Side-chain edits in a minibinder against a plant RING-type domain protein

The target was a RING-type domain-containing protein from rosids, possibly one domain of a longer chain. Its site was a surface of helices and loops, approached by a 68-residue minibinder.

Target sequence: MDGPPGNDCCAICHGHFNIACQANCSHWFCGDCIMLVWHHGSVLQPCKCPLCRRQITLLVPGEASLRERNDPNVAEVLGKIERYNHLFGGNTSSLVQPDPHQKATAKTRTEL

Starting binder sequence: SLSKRIRRIIRKFRRKYRDPRGERILKFLLNDIDELSKKEVEKLEEALNGSYESFEEELARVIRRIMQ

A model of the two together, with the target as the first chain:
Amino acid sequence: MDGPPGNDCCAICHGHFNIACQANCSHWFCGDCIMLVWHHGSVLQPCKCPLCRRQITLLVPGEASLRERNDPNVAEVLGKIERYNHLFGGNTSSLVQPDPHQKATAKTRTEL
Amino acid sequence: SLSKRIRRIIRKFRRKYRDPRGERILKFLLNDIDELSKKEVEKLEEALNGSYESFEEELARVIRRIMQ
């Protein structure tokens, strides 16, 4: 699915999606709206979805947002999303099951 | 250099607190070193001598500025 459902609106601002992005819990938000939610909380942790309360570790911009990336305002929001994903995850961690032994091993394998 | 100072902060932080979340955030700063000022690095160094809470507060201040 390339974007939010056509008759839906952002649960945060209650308006049309602007620079929509999809959280790992599958809910859609305006990019700026979900970044603002994060900024109002502890920025050292991922924010929680305002709809389902699950932790947001990945925000995926919608296809329309990516097509508009030449707009400086859109590029700015997309950059914030990219850095959020870099800070809190947004890799293939959902494809790798957590393992207490592997966590301990990774913790002791500090690079550099 | 600022990179060298951040790597030293990471090493001291790891030894003092053993907090993987905080270490991950400090490594994020290392990858974004061009966004950091000398004064911010100095404040992080100074805060590392205090409580965990004071260091966390300073780290949050830097992240808020970078991500605004």

The site included target W38, H39, R83, Y84, H86, L87 and F88 in helices, and G41, V43, L44, Q45, P46 and G89 in loops. The binder faced it mainly with helices 2 and 4. Every structure and binding outcome described here was computed rather than measured. Each trial edited the best design so far, initially the starting binder, and was judged against it.

The first trial, K27->H and F28->H in helix 2, likely gave a much poorer binder. Position 27 made no lasting contact either way. Binder F28 had rested against target H86 and L87, whereas histidine met R83 and L87, and binder R24 lost its hydrogen bond to the L87 backbone. A smaller, more polar ring may have covered this patch less well.

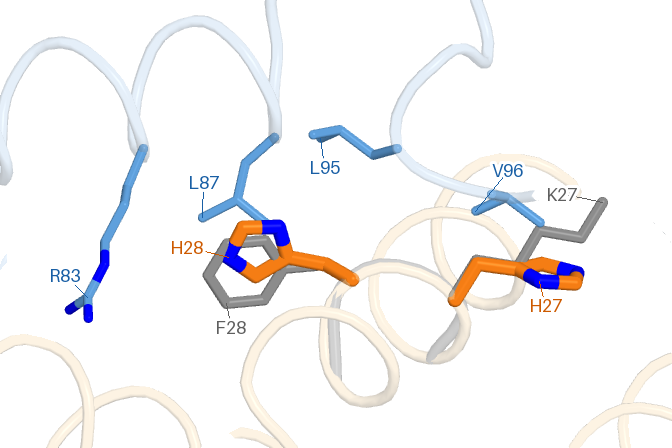
F28->H and K27->H near target R83 and L87, with the old binder overlaid on the new pose, old side chains gray, new ones orange and target residues blue. Here and below, any dashes link polar atoms that lie close in one sampled model; the discussion ignores those that don't recur across predictions.

With R24->K in helix 2 and M67->Q in helix 4, predicted affinity was compromised. The pose shifted, and lysine bonded to the backbone of target G89 instead of L87. Methionine had lain against target W38, R83 and Y84; glutamine kept W38 and hydrogen-bonded to R83 but left Y84, perhaps being too polar for these aromatic surroundings.

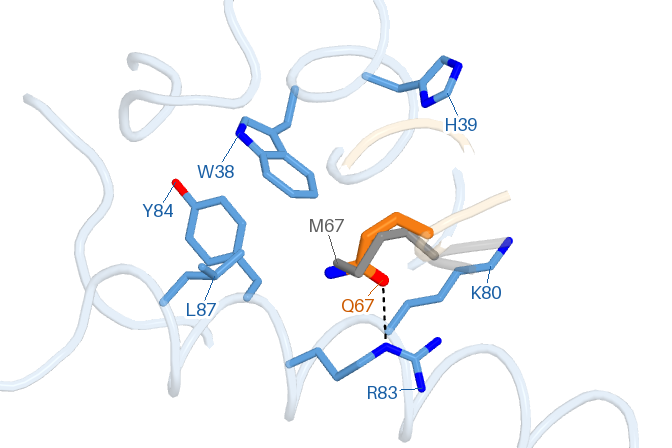
M67->Q beside target W38, R83 and Y84.

Applied together, R21->E, D32->N and L59->W were predicted to disfavor binding strongly. No reliable complex emerged. Binder R21 had grazed target L44 and Q45, and D32 had grazed R83. Binder L59, in helix 4, had lain against target L44, where tryptophan may have been too bulky.

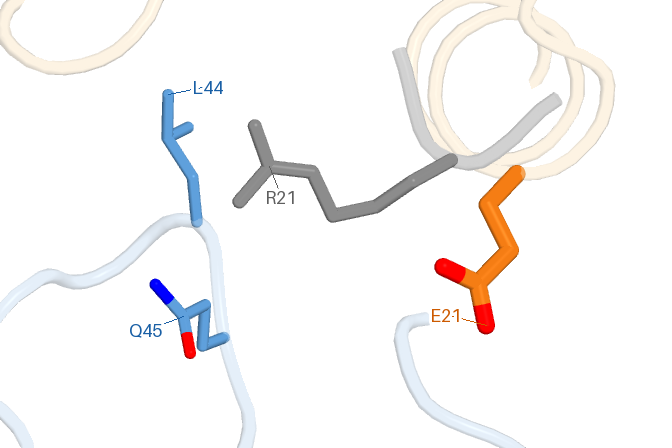
R21->E near target L44 and Q45, overlaid on the earlier pose.

Modelled engagement of the target by the R24->M and L59->F variant waned. Methionine touched target L44, L87 and F88 but could not replace arginine's hydrogen bond. Phenylalanine still reached target L44, yet the pose moved, separating binder I25 from target L44 and L87. Contacts gained elsewhere apparently did not compensate.

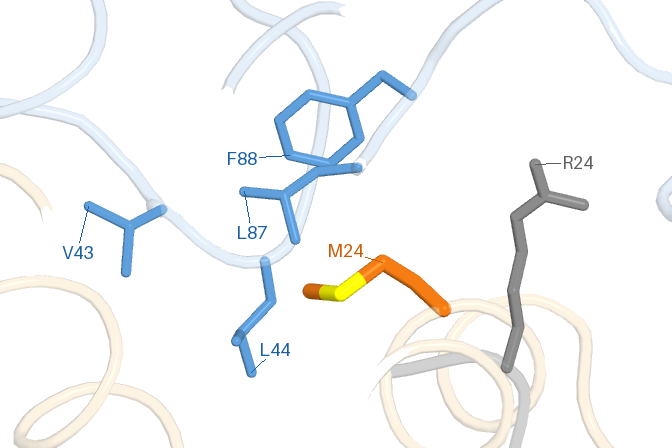
R24->M among target L44, L87 and F88, with the old binder overlaid on the new pose.

The pair R24->Q and E56->Q seemed, in the model, to favor complex formation, and was carried forward. Binder Q24 preserved the bond to the target L87 backbone, Q56 in helix 4 stayed against target L44, and R21 gained contact with target P46. Removing a charge beside a leucine may have helped, although neither edit was tested alone.

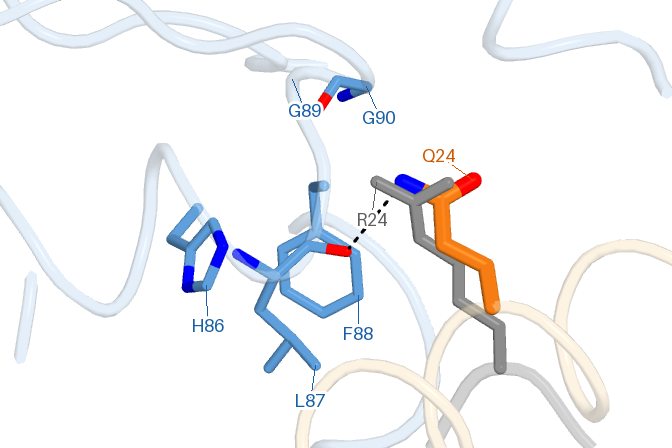
R24->Q near target H86, L87 and F88.

In silico, the Q24->L, E35->I and I66->F variant's affinity declined steeply. The model found no dependable pose. Leucine could not supply binder Q24's side-chain bond to target L87, a possible cause. Binder E35 had lacked a stable contact, and I66 had bonded to target R83 through its backbone.

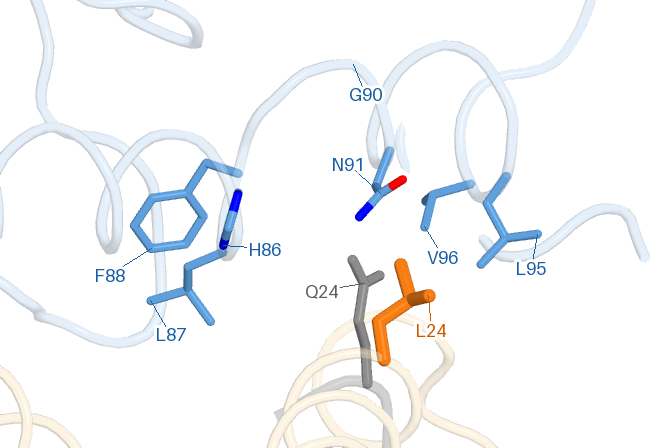
Q24->L near target H86, L87 and F88.

K38->R in helix 3 with I63->L in helix 4 gave a binder likely on par with the best design so far, and was not retained. Binder position 38 stayed clear of the target. Leucine met target W38, V43 and L87 just as isoleucine had, suggesting that this hydrophobic cluster accepted either shape.

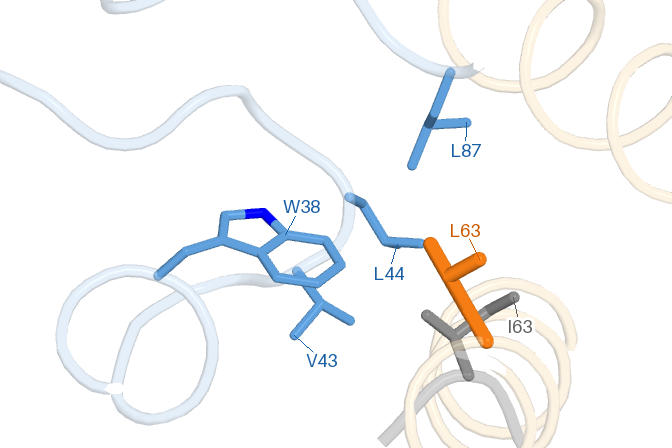
I63->L among target W38, V43 and L87.

For I25->V, A60->F and R64->Y, predicted affinity was severely compromised. The binder could not be placed with confidence. Binder I25 had touched target L44 and L87, A60 had faced L44, and R64 had bonded to the backbones of H39 and G41. Shortened reach, crowding or lost hydrogen bonds could each have contributed.

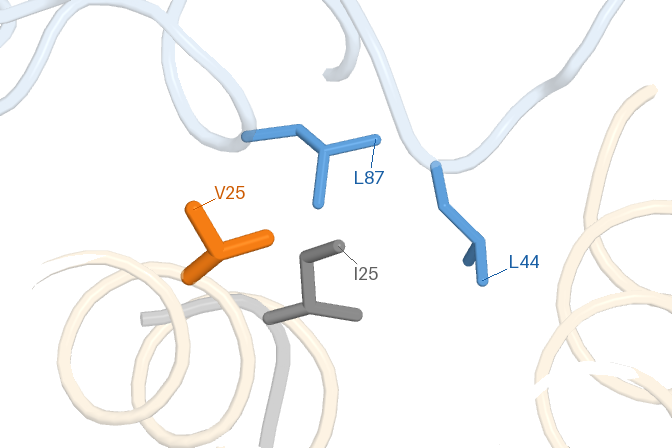
I25->V near target L44 and L87, overlaid on the earlier pose.

N31->E, in helix 2, and D32->N, in the following loop, were predicted to favor binding, and both were kept. Binder N31 had only leaned on target H86; the longer glutamate also hydrogen-bonded to it, plausibly explaining the gain. Binder position 32 exchanged a glancing contact with target R83 for one with H86.

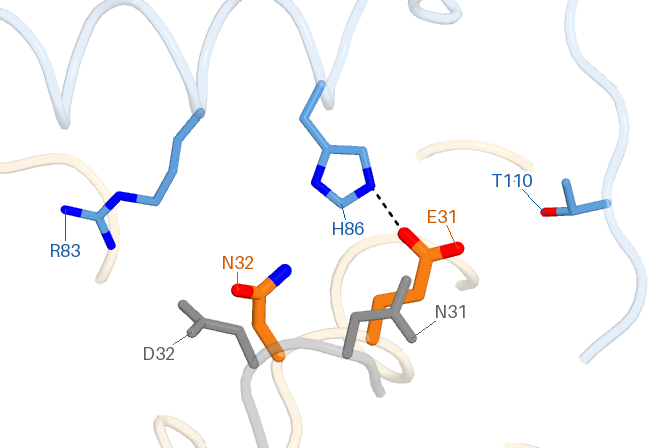
N31->E and D32->N near target R83 and H86.

Computed engagement by the A60->F, I66->D and M67->D variant waned sharply. No credible pose remained. Phenylalanine added bulk facing target L44, while aspartate put a charge where binder M67 had covered target W38, R83 and Y84. Either could have outweighed any attraction between the new acids and target R83.

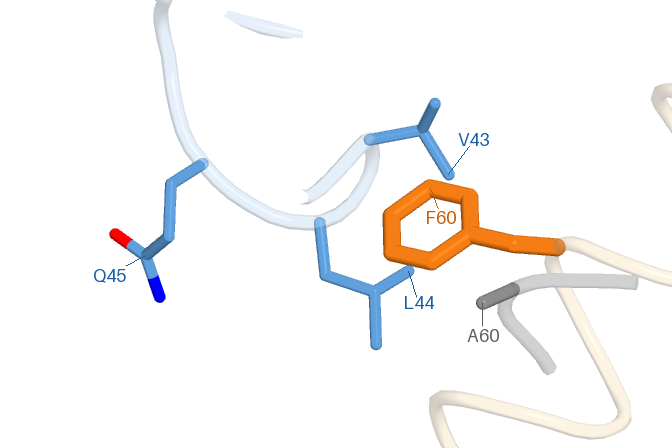
A60->F near target V43 and L44, overlaid on the earlier pose.

R21->H with L59->W seemed, by prediction, to disfavor complex formation strongly. The binder's placement became uncertain. Binder R21 had by then bonded to target Q45 and touched P46, which the shorter histidine might not reach, and tryptophan may have crowded target L44.

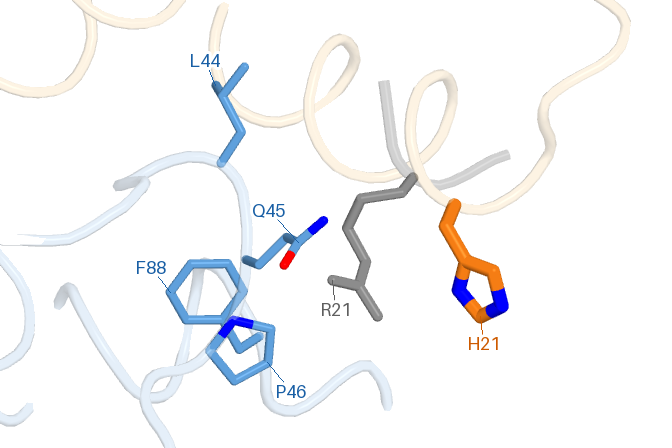
R21->H near target L44, Q45 and P46.

In silico, the E23->V, Q24->R and I63->L variant's affinity improved, making it the best design so far. In a shifted pose, the restored arginine bonded to the backbones of target H86, L87 and G89, whereas glutamine had reached only L87. Binder F28 also gained target R83, although I25 left L87. Position 23 stayed out of contact and L63 kept isoleucine's partners, so arginine's multiple donors were the likeliest, though not isolated, explanation.

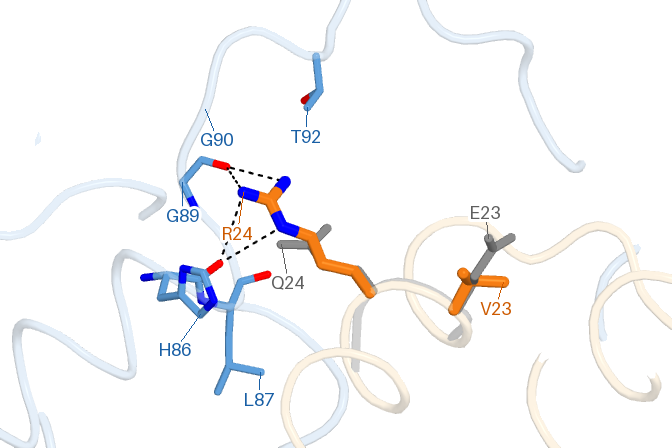
Q24->R and E23->V with target H86, L87 and G89, the old binder overlaid on the new pose.

R21->H and E31->D likely produced a much poorer binder. Aspartate kept the bond to target H86, while histidine left target Q45 for F88 and the L44 backbone. The pose moved, costing binder R24 its packing against target L87 and R64 some contact with H39. The shorter side chains may have pulled the binder out of register.

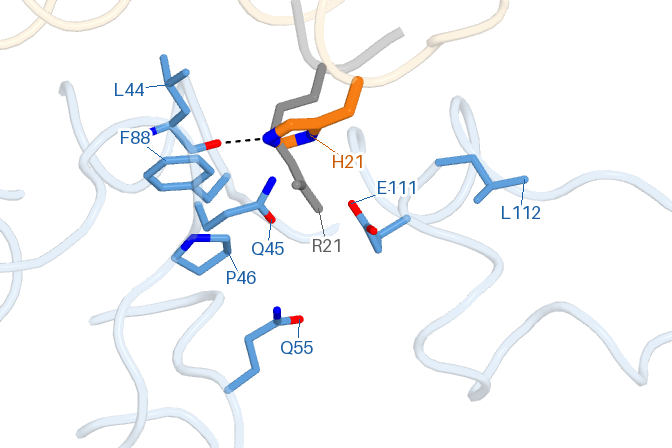
R21->H near target L44, Q45 and F88.

With R18->E and I66->V, predicted affinity was essentially unaltered, and neither edit was adopted. Binder R18, in a loop, had only brushed target Q97, D99 and Q102; glutamate brushed D99 alone. Valine restored a backbone bond to target R83, without evident benefit.

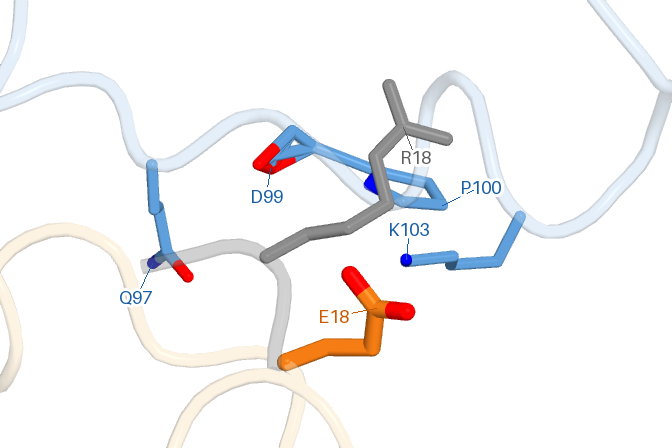
R18->E near target Q97 and D99.

Applied to the best design so far, R18->E, K43->A and I66->V were predicted to be binding-neutral and were likewise set aside. Binder E18 lost steady contact, and V66 again bonded to target R83. The added edit, at binder position 43 in helix 3, lay off the interface and made no apparent difference.

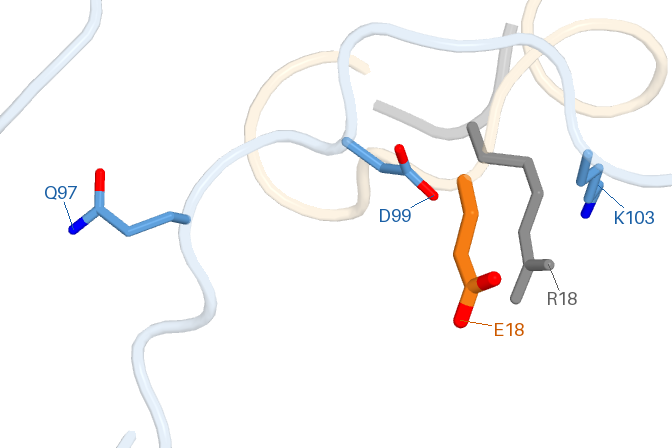
R18->E with target Q97, D99 and K103.

Modelled engagement by the L59->F and A60->M variant fell away markedly. No trustworthy complex was obtained. Both original binder residues had abutted target L44, so enlarging them together probably left too little room for that loop.

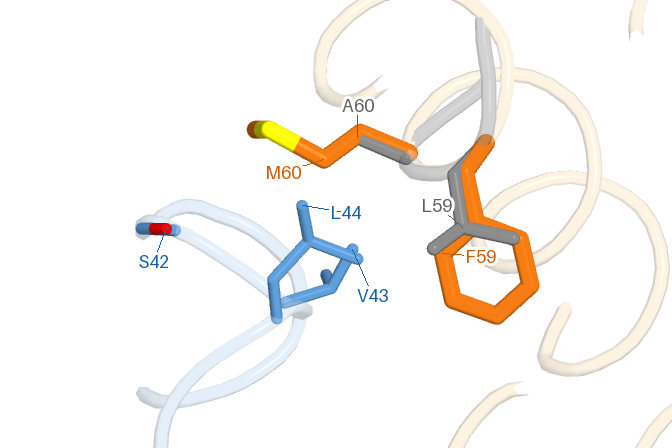
A60->M and L59->F near target V43 and L44, overlaid on the earlier pose.

K43->R with Y52->F seemed to leave modelled complex formation unaffected, and was not kept. Binder position 43 remained out of contact. Position 52, in helix 4, lost its contact with target Q102 as the pose shifted, suggesting that this contact was dispensable.

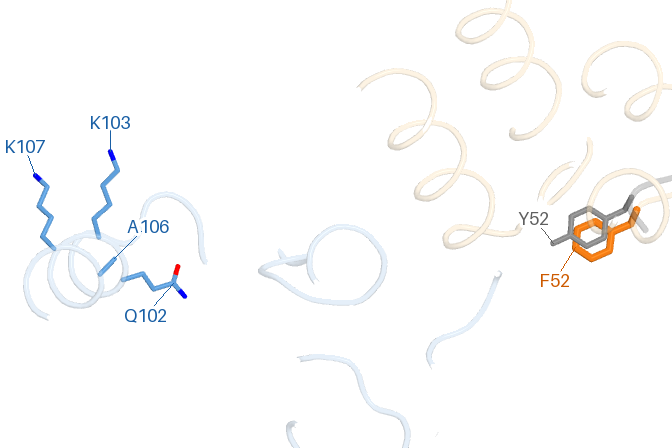
Y52->F near target Q102 and K103.

In silico, the E53->N, L59->P and A60->Y variant's affinity dropped heavily. Its pose could not be resolved. Binder E53 had made no lasting contact, but proline probably distorted helix 4 where it met target L44, and tyrosine added bulk at the same spot.

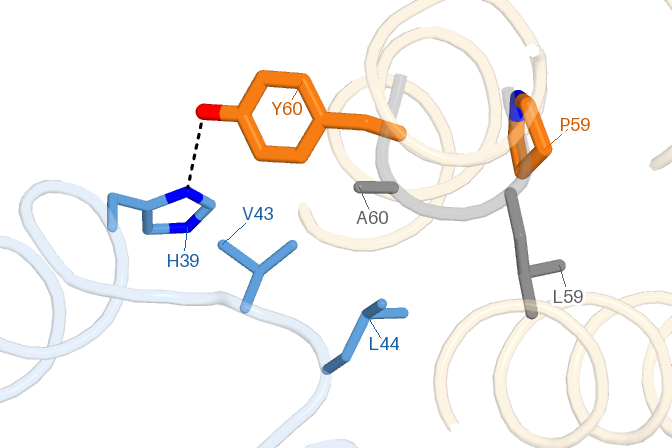
A60->Y and L59->P near target V43 and L44.

L63->Y and R64->Q likely gave a far weaker binder. No convincing pose was found. Tyrosine may have overfilled the space between target W38, V43 and L87, while glutamine lacked the reach and charge that binder R64 had brought to the backbones of target H39 and G41.

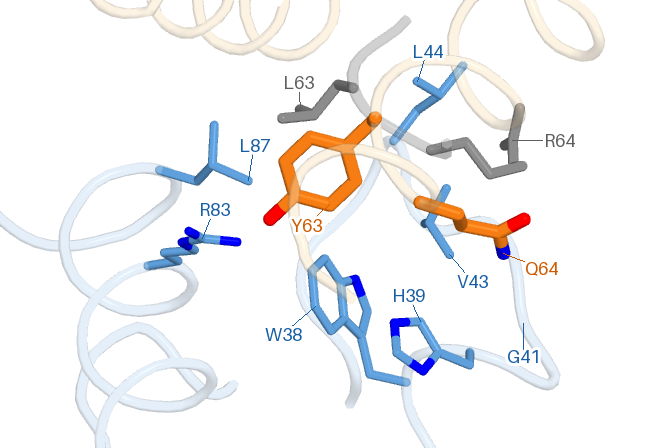
L63->Y and R64->Q among target W38, H39, G41, V43 and L87.

The best design overall came from the E23->V, Q24->R and I63->L trial and was predicted to bind far better than the start. It carried E23->V, N31->E, D32->N, E56->Q and I63->L, with position 24 back at arginine. In its confidently modelled interface, binder N32 also hydrogen-bonded to target R83, and E35 formed a salt bridge with the same residue.

Final binder sequence: SLSKRIRRIIRKFRRKYRDPRGVRILKFLLENIDELSKKEVEKLEEALNGSYESFQEELARVLRRIMQ

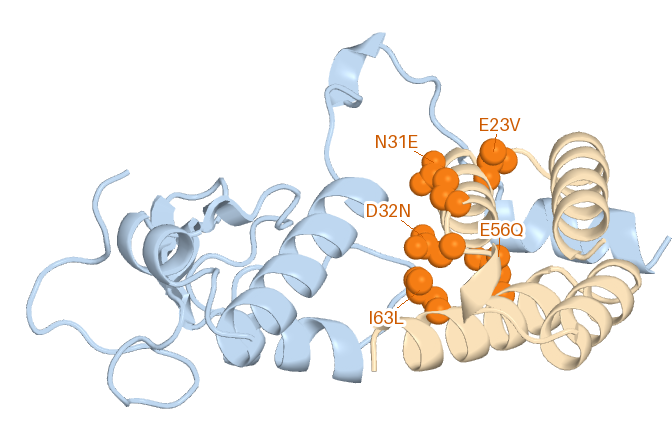
The final complex, with the target pale blue, the binder pale orange and side chains differing from the start as orange spheres.

The predictions favored a close hydrophobic fit bordered by long polar side chains, although edits always came in groups and individual preferences remained inferences. Target L44 was best met by binder I25, L59, a small A60 and a neutral Q56. The surface around target W38, V43 and L87 suited leucine or isoleucine at binder position 63, flanked by F28 and M67. Around this core, the favored arrangement had binder R24 and R64 donating hydrogen bonds to the target backbone, E31 reaching target H86, and R21 beside target Q45. The changes to avoid were added bulk at binder positions 59, 60 and 63, proline in helix 4, more polar residues at 28 and 67, nonpolar residues at 24, and shorter replacements for R21 or R64.